# A helical minibinder against NADH dehydrogenase assembly factor 3

A protein surface that mixes nonpolar and charged side chains poses a problem of balance: a binder must displace water without leaving polar groups buried and unpaired. Here that surface belongs to NADH dehydrogenase [ubiquinone] 1 alpha subcomplex assembly factor 3 from Wohlfahrtiimonas, and its partner is a 74-residue minibinder.

Target sequence, possibly one domain of the protein: MIEHDDSQNVGTSNLRKEDPGYLAIKRYDDAGFTLTDDAHYVGSIVLYKNDVYDTLAPTDFTQLTDKHFRSWCSLKPEMILIGTGDKHHFLSPEHMAYFYTQGIGIETMRTDSACRTYSVIAGEMRNALVVLFPAQG

Starting binder: NLLYRVYMAMQTSKFLLRRLLRAQGFSGLSDDDDADDDIDEAELDDETRWMYRRHAQLKREVRRLRREEAAQQQ

This is the structural model for those sequences.
Amino acid sequence: MIEHDDSQNVGTSNLRKEDPGYLAIKRYDDAGFTLTDDAHYVGSIVLYKNDVYDTLAPTDFTQLTDKHFRSWCSLKPEMILIGTGDKHHFLSPEHMAYFYTQGIGIETMRTDSACRTYSVIAGEMRNALVVLFPAQG
Amino acid sequence: NLLYRVYMAMQTSKFLLRRLLRAQGFSGLSDDDDADDDIDEAELDDETRWMYRRHAQLKREVRRLRREEAAQQQ
């Protein structure tokens, strides 16, 4: 029973997450990622459709392998966004081509930009997957 | 097919660029690839400017590949 006679100012909708948006990043800093549900993660994470995966990405961007790429594709996202840490790193042309042949758009950017971009996407596009690598340091 | 791969990259960059622009308070990227681009690059942060340039590069590459494909079918 979610409805409560208590009028503790939960708003008329009483479901702040009722907006069609998915789980997003509230804060990213040296301590890691704090998500909009207030969960906190120190290492790399993958977000997709309100799920958080801490096993679908390695510790840092340079350790990505074909197994990681295949696991992301198996979730069938429309697009993938990668936050590569404090510096913008690029996927090889071969890896970019792999995703494009699967019909999946993929792009990289610094993690702070990826967090901002994904927070907007989470309210608008349900099939985006984001991979976030934290800053090294 | 190379054209298809580059076209998908262009569409992804367009989508992301719109979100980056929106995050900075811009609203002006047209759905039409031929539309005028009112964006002043000097006003963009570094990451958005990079994506803007990447998108422009991908549009040029799609255009180039379409011309090559049409010529080969002659």

All structures and binding outcomes here are computed, not measured. Each mutant is made from and compared with the working design, the best so far. At first this is the starting binder, which cannot be placed reliably on the target.

## 1. Thr12→His

With Thr12→His in the binder's first helix, predicted binding is reduced. A small, branched side chain becomes a bulkier polar ring, but neither design has a dependable pose from which to read the cause.

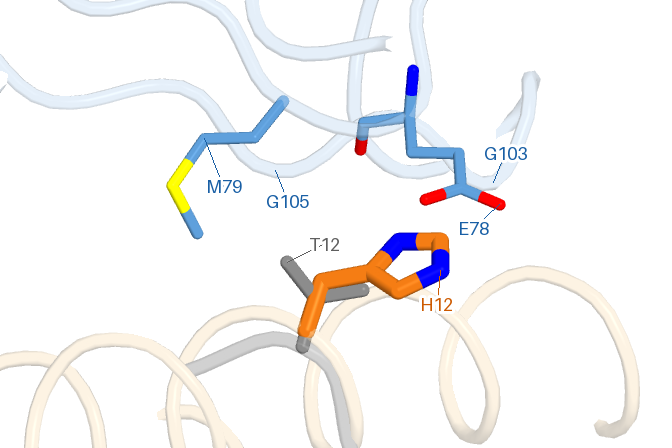
Binder Thr12→His with target Glu78, Met79, Gly103 and Gly105; the old side chain is gray, the new one orange and target residues blue. These views use one predicted model apiece and draw its polar contacts as dashes; the text follows the consensus of the predictions, so the two can differ.

## 2. Phe15→His

Phe15→His, a turn further along, leaves predicted binding essentially unchanged. The side chain remains aromatic while becoming more polar. Placement is still uncertain, so this says little about what the position prefers, and Phe15 stays.

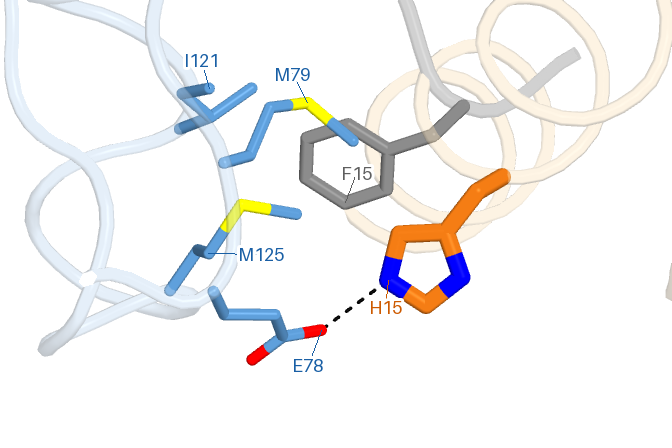
Binder Phe15→His with target Glu78, Met79, Ile121 and Met125.

## 3. Leu16→Lys

The first-helix mutation Leu16→Lys reduces predicted binding. Lysine puts a charge where there was only hydrocarbon, which would be costly if buried. No trustworthy contacts exist for either residue to test that idea.

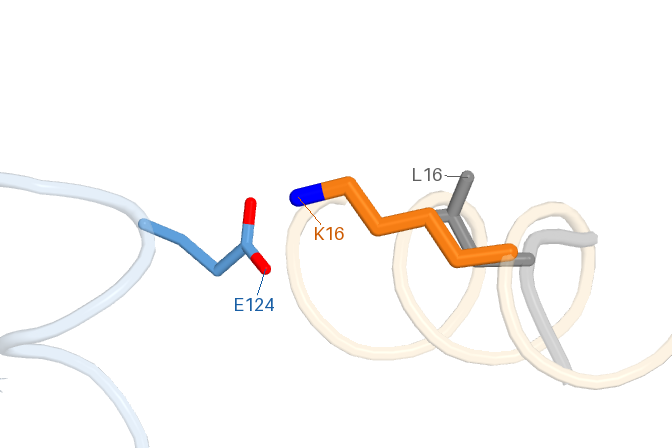
Binder Leu16→Lys with target Glu124.

## 4. Leu16→Tyr

At the same position, Leu16→Tyr also lowers predicted binding, and the pose stays unresolved. Tyrosine is neutral, so charge alone cannot explain both losses. Leucine's size and shape may matter.

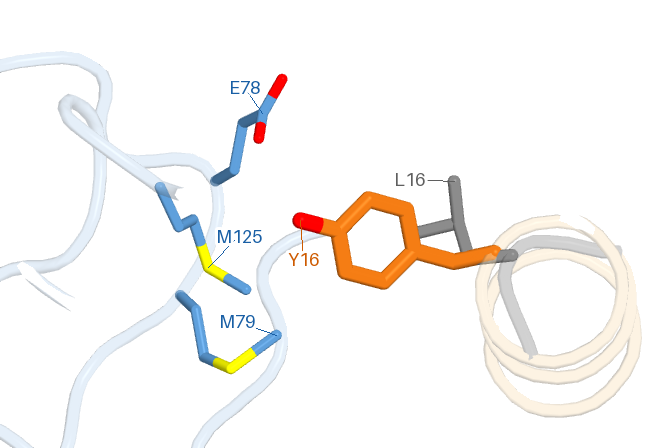
Binder Leu16→Tyr with target Glu78, Met79 and Met125.

## 5. Thr12→Leu/Arg54→Lys

Thr12→Leu/Arg54→Lys alters both helices, and predicted binding is reduced. The first helix loses a hydroxyl, while the second keeps a positive charge but trades guanidinium for an amine. Without a settled pose or either mutation tried alone, the loss cannot be assigned.

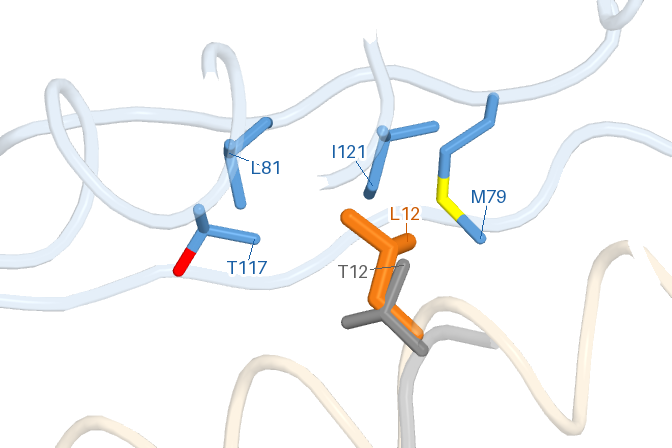
Binder Thr12→Leu with target Met79, Leu81, Thr117 and Ile121.

## 6. Ala9→Thr

Ala9→Thr, in the first helix, weakens predicted binding. Threonine is larger than alanine and less inclined to form a helix. Either property could contribute, though the binder's position is too uncertain to tell.

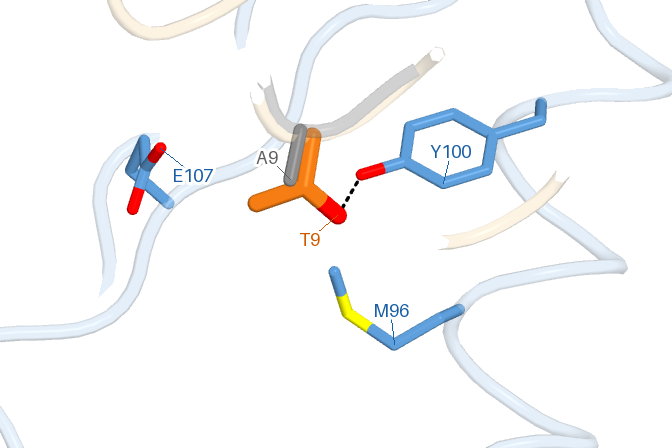
Binder Ala9→Thr with target Met96, Tyr100 and Glu107.

## 7. Leu20→Tyr

Later in that helix, Leu20→Tyr gives reduced predicted binding. A rigid phenol ring may fit less well than a compact aliphatic group, but there are no reliable contacts to confirm it.

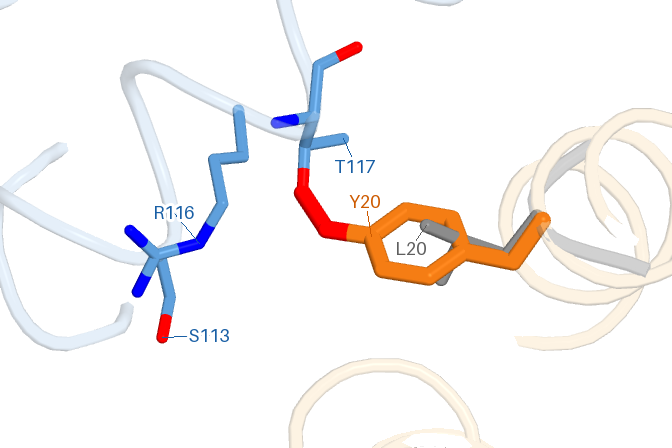
Binder Leu20→Tyr with target Ser113, Arg116 and Thr117.

## 8. Leu16→Met/Arg54→Asn

Under Leu16→Met/Arg54→Asn, predicted binding falls. Methionine keeps position 16 nonpolar but more flexible, and asparagine removes a charge from the second helix. Their effects cannot be separated, and no clear binding mode emerges. The starting binder remains the working design.

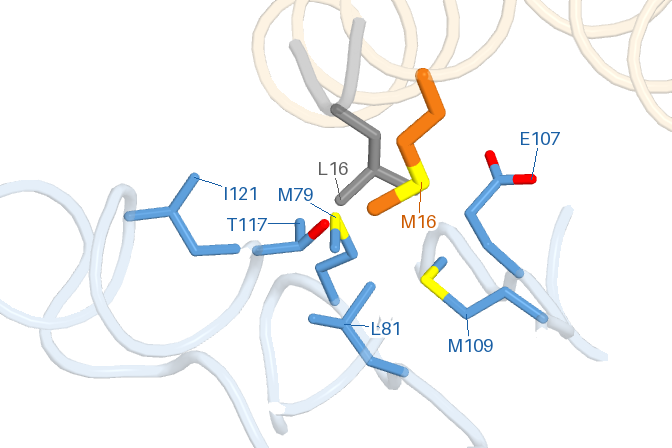
Binder Leu16→Met with target Met79, Leu81, Glu107, Met109, Thr117 and Ile121.

## 9. Arg5→Met

Arg5→Met, near the start of the first helix, improves predicted binding. The binder now takes a well-defined pose, with Met5 resting against target Pro93 and Ala97. These nonpolar side chains offer nothing to balance an arginine's charge, which probably explains why methionine suits them better. This mutant becomes the working design.

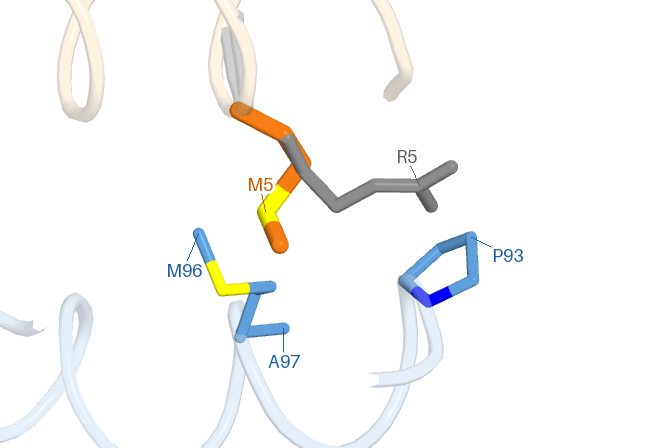
Binder Arg5→Met with target Pro93, Met96 and Ala97.

## 10. Arg22→Trp

After Arg22→Trp, toward the other end of the first helix, predicted binding is about the same. Arg22 forms a salt bridge with target Glu124, whereas tryptophan only grazes that residue. The bridge therefore seems to contribute little, as is common for ion pairs exposed to water. The working design keeps Arg22.

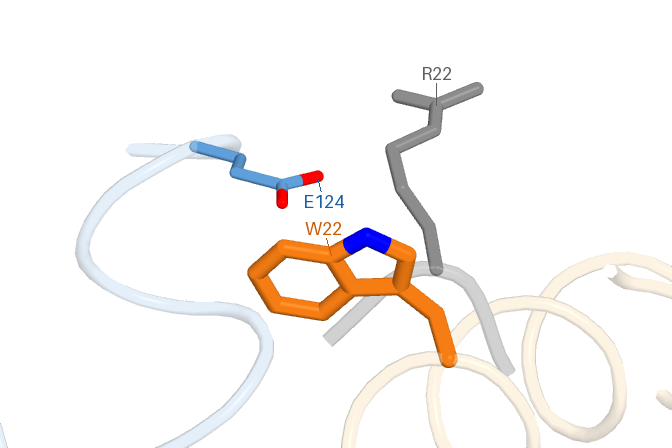
Binder Arg22→Trp with target Glu124.

## 11. Thr12→Glu

With Thr12→Glu, the modelled interface deteriorates sharply. In the working design, Thr12 lies against Gly105 in a target strand; with glutamate, the binder no longer has a credible placement. Glycine lets a helix approach closely, probably leaving little room or water for a long, charged side chain. The earlier loss with histidine is also consistent with limited space.

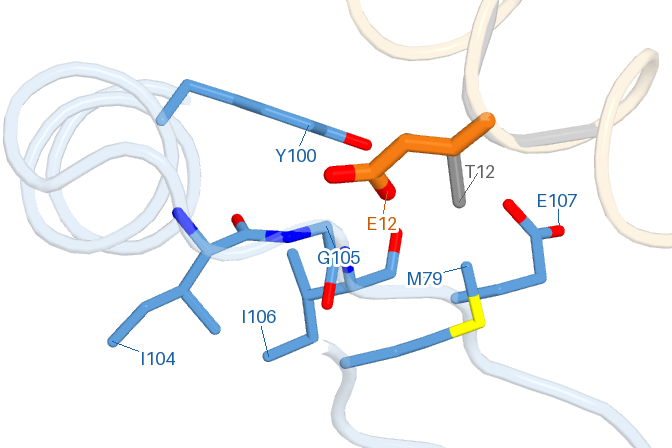
Binder Thr12→Glu with target Met79, Tyr100, Gly105 and Glu107 among the residues drawn.

## 12. Glu47→Asp

Glu47→Asp, in the second helix, improves the modelled interface greatly. Glu47 touches target Arg116 and forms a salt bridge with it. Aspartate, one methylene shorter, retains the bridge while also contacting target Ser113 and hydrogen bonding to it.

The shorter side chain appears to hold its carboxylate where it can serve both partners, which sit a turn apart on a target helix. It may also give up less freedom on binding. Asp47 joins Met5 in the working design.

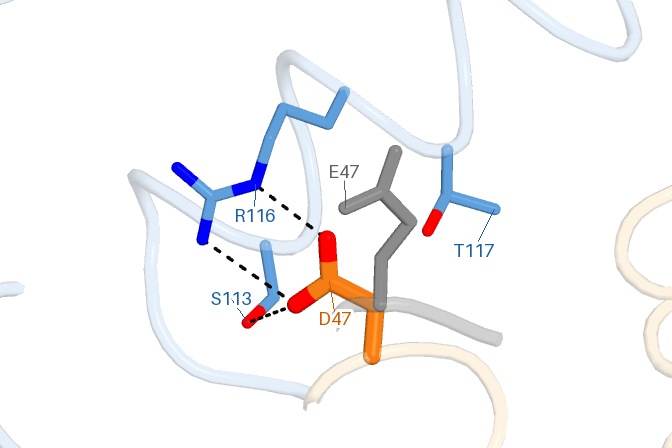
Binder Glu47→Asp with target Ser113, Arg116 and Thr117.

## 13. Tyr4→Phe/Met5→Val

For the first-helix pair Tyr4→Phe/Met5→Val, predicted binding is improved. Tyr4 only brushes target Tyr100 and Thr101, while phenylalanine, lacking the hydroxyl, sits against both. Met5 contacts target Ala97 and Tyr100 in the current pose, and valine keeps these and adds Pro93.

Closer nonpolar packing along this target helix is a plausible cause, although neither mutation can be credited alone. Both are carried forward.

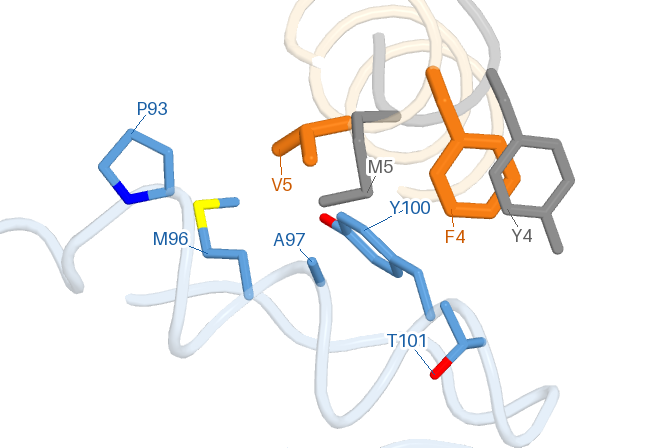
Binder Tyr4→Phe/Met5→Val with target Pro93, Met96, Ala97, Tyr100 and Thr101.

## 14. Met8→Asn

Met8→Asn makes no appreciable difference to predicted binding. Both side chains reach from the first helix to lie against target Tyr100. Since a shorter, polar amide does about as well as a thioether, this contact appears undemanding. Met8 is retained.

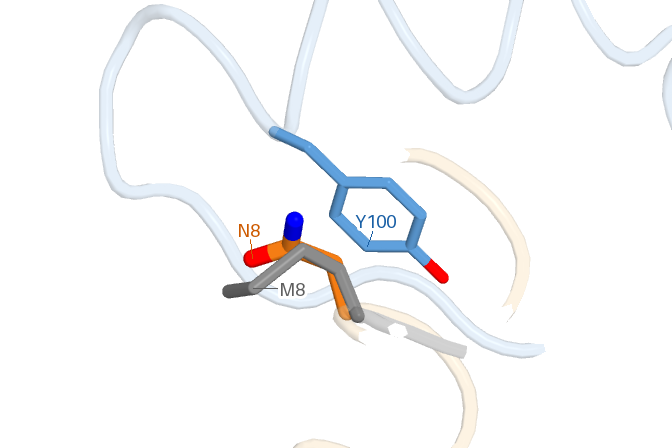
Binder Met8→Asn with target Tyr100.

## 15. Arg54→Ile

When Arg54→Ile is introduced in the second helix, the modelled interface deteriorates. Arginine lies against target Glu107 and pairs with its charge, but isoleucine makes no lasting contact with the target. Reaching this strand carboxylate probably takes both length and positive charge. The earlier lysine and asparagine mutants are compatible with a preference for arginine, though each carries another mutation.

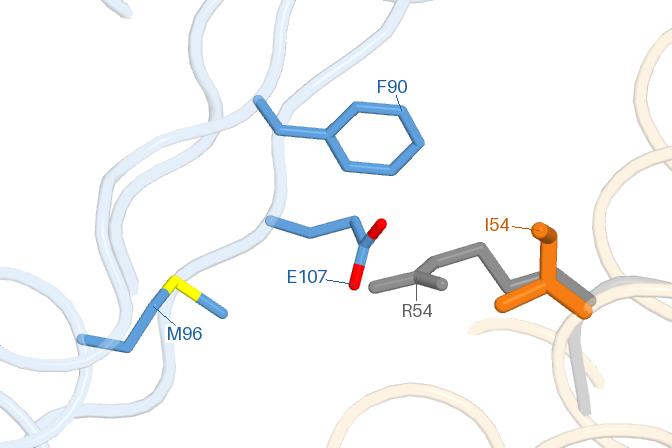
Binder Arg54→Ile with target Phe90, Met96 and Glu107.

## 16. Asp47→Glu

Asp47→Glu restores the starting residue, and predicted binding is reduced. Glutamate still touches target Ser113 and Arg116 and keeps the salt bridge, but the hydrogen bond to Ser113 disappears. Elsewhere, binder Thr12 gains packing and a hydrogen bond with target Tyr100, evidently not enough to compensate. The exchange favors aspartate in both directions, supporting a role for the Ser113 bond, and Asp47 stays.

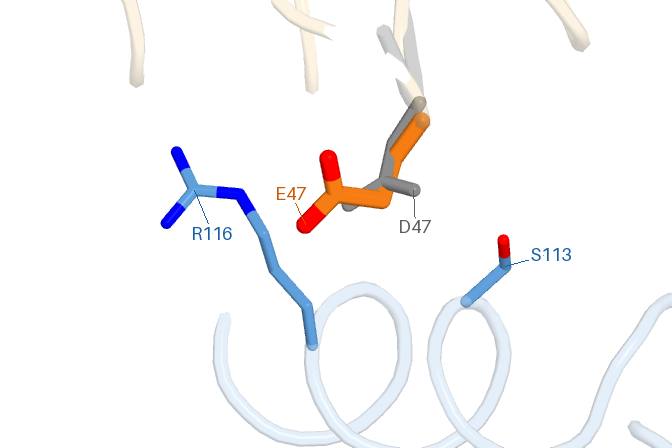
Binder Asp47→Glu with target Ser113 and Arg116.

## What this target wants from a binder

The best design is mutant 13, which differs from the start by Tyr4→Phe/Arg5→Val/Glu47→Asp. Its predicted binding is greatly improved over the start, and its interface is modelled with confidence.

Final binder: NLLFVVYMAMQTSKFLLRRLLRAQGFSGLSDDDDADDDIDEAELDDDTRWMYRRHAQLKREVRRLRREEAAQQQ

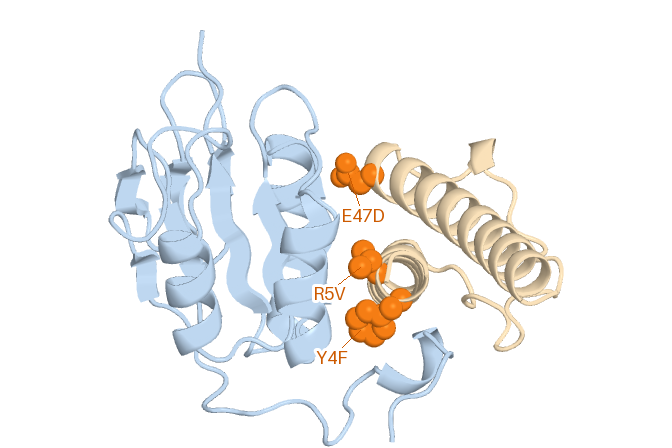
The final complex, with the target pale blue, the binder pale orange and side chains that differ from the start as orange spheres.

The predictions favor a mostly nonpolar face on the binder's first helix. Phe4 and Val5, with Met8 and Ala9, cover the target helix bearing Pro93, Ala97, Tyr100 and Thr101. A small, neutral Thr12 fits against target Met79 and Gly105. Further along, binder Phe15 meets Met79 and Met125, Leu16 lies among Met79, Leu81, Glu107 and Ile121, and Leu20 contacts Thr117 and Val120.

Around this face, they favor complementary charges of suitable reach: a short acid at binder position 47 for target Ser113 and Arg116, and arginine at 54 for target Glu107. Binder Arg19 and Arg22 both pair with target Glu124, although Arg19 is untested. Positions 8 and 22 each tolerate the one substitution tried.

The predictions argue against arginine at binder position 5, glutamate at 47, isoleucine at 54 and, above all, glutamate at 12. More tentatively, because those poses are uncertain, they also disfavor threonine at 9, histidine at 12, lysine or tyrosine at 16, and tyrosine at 20.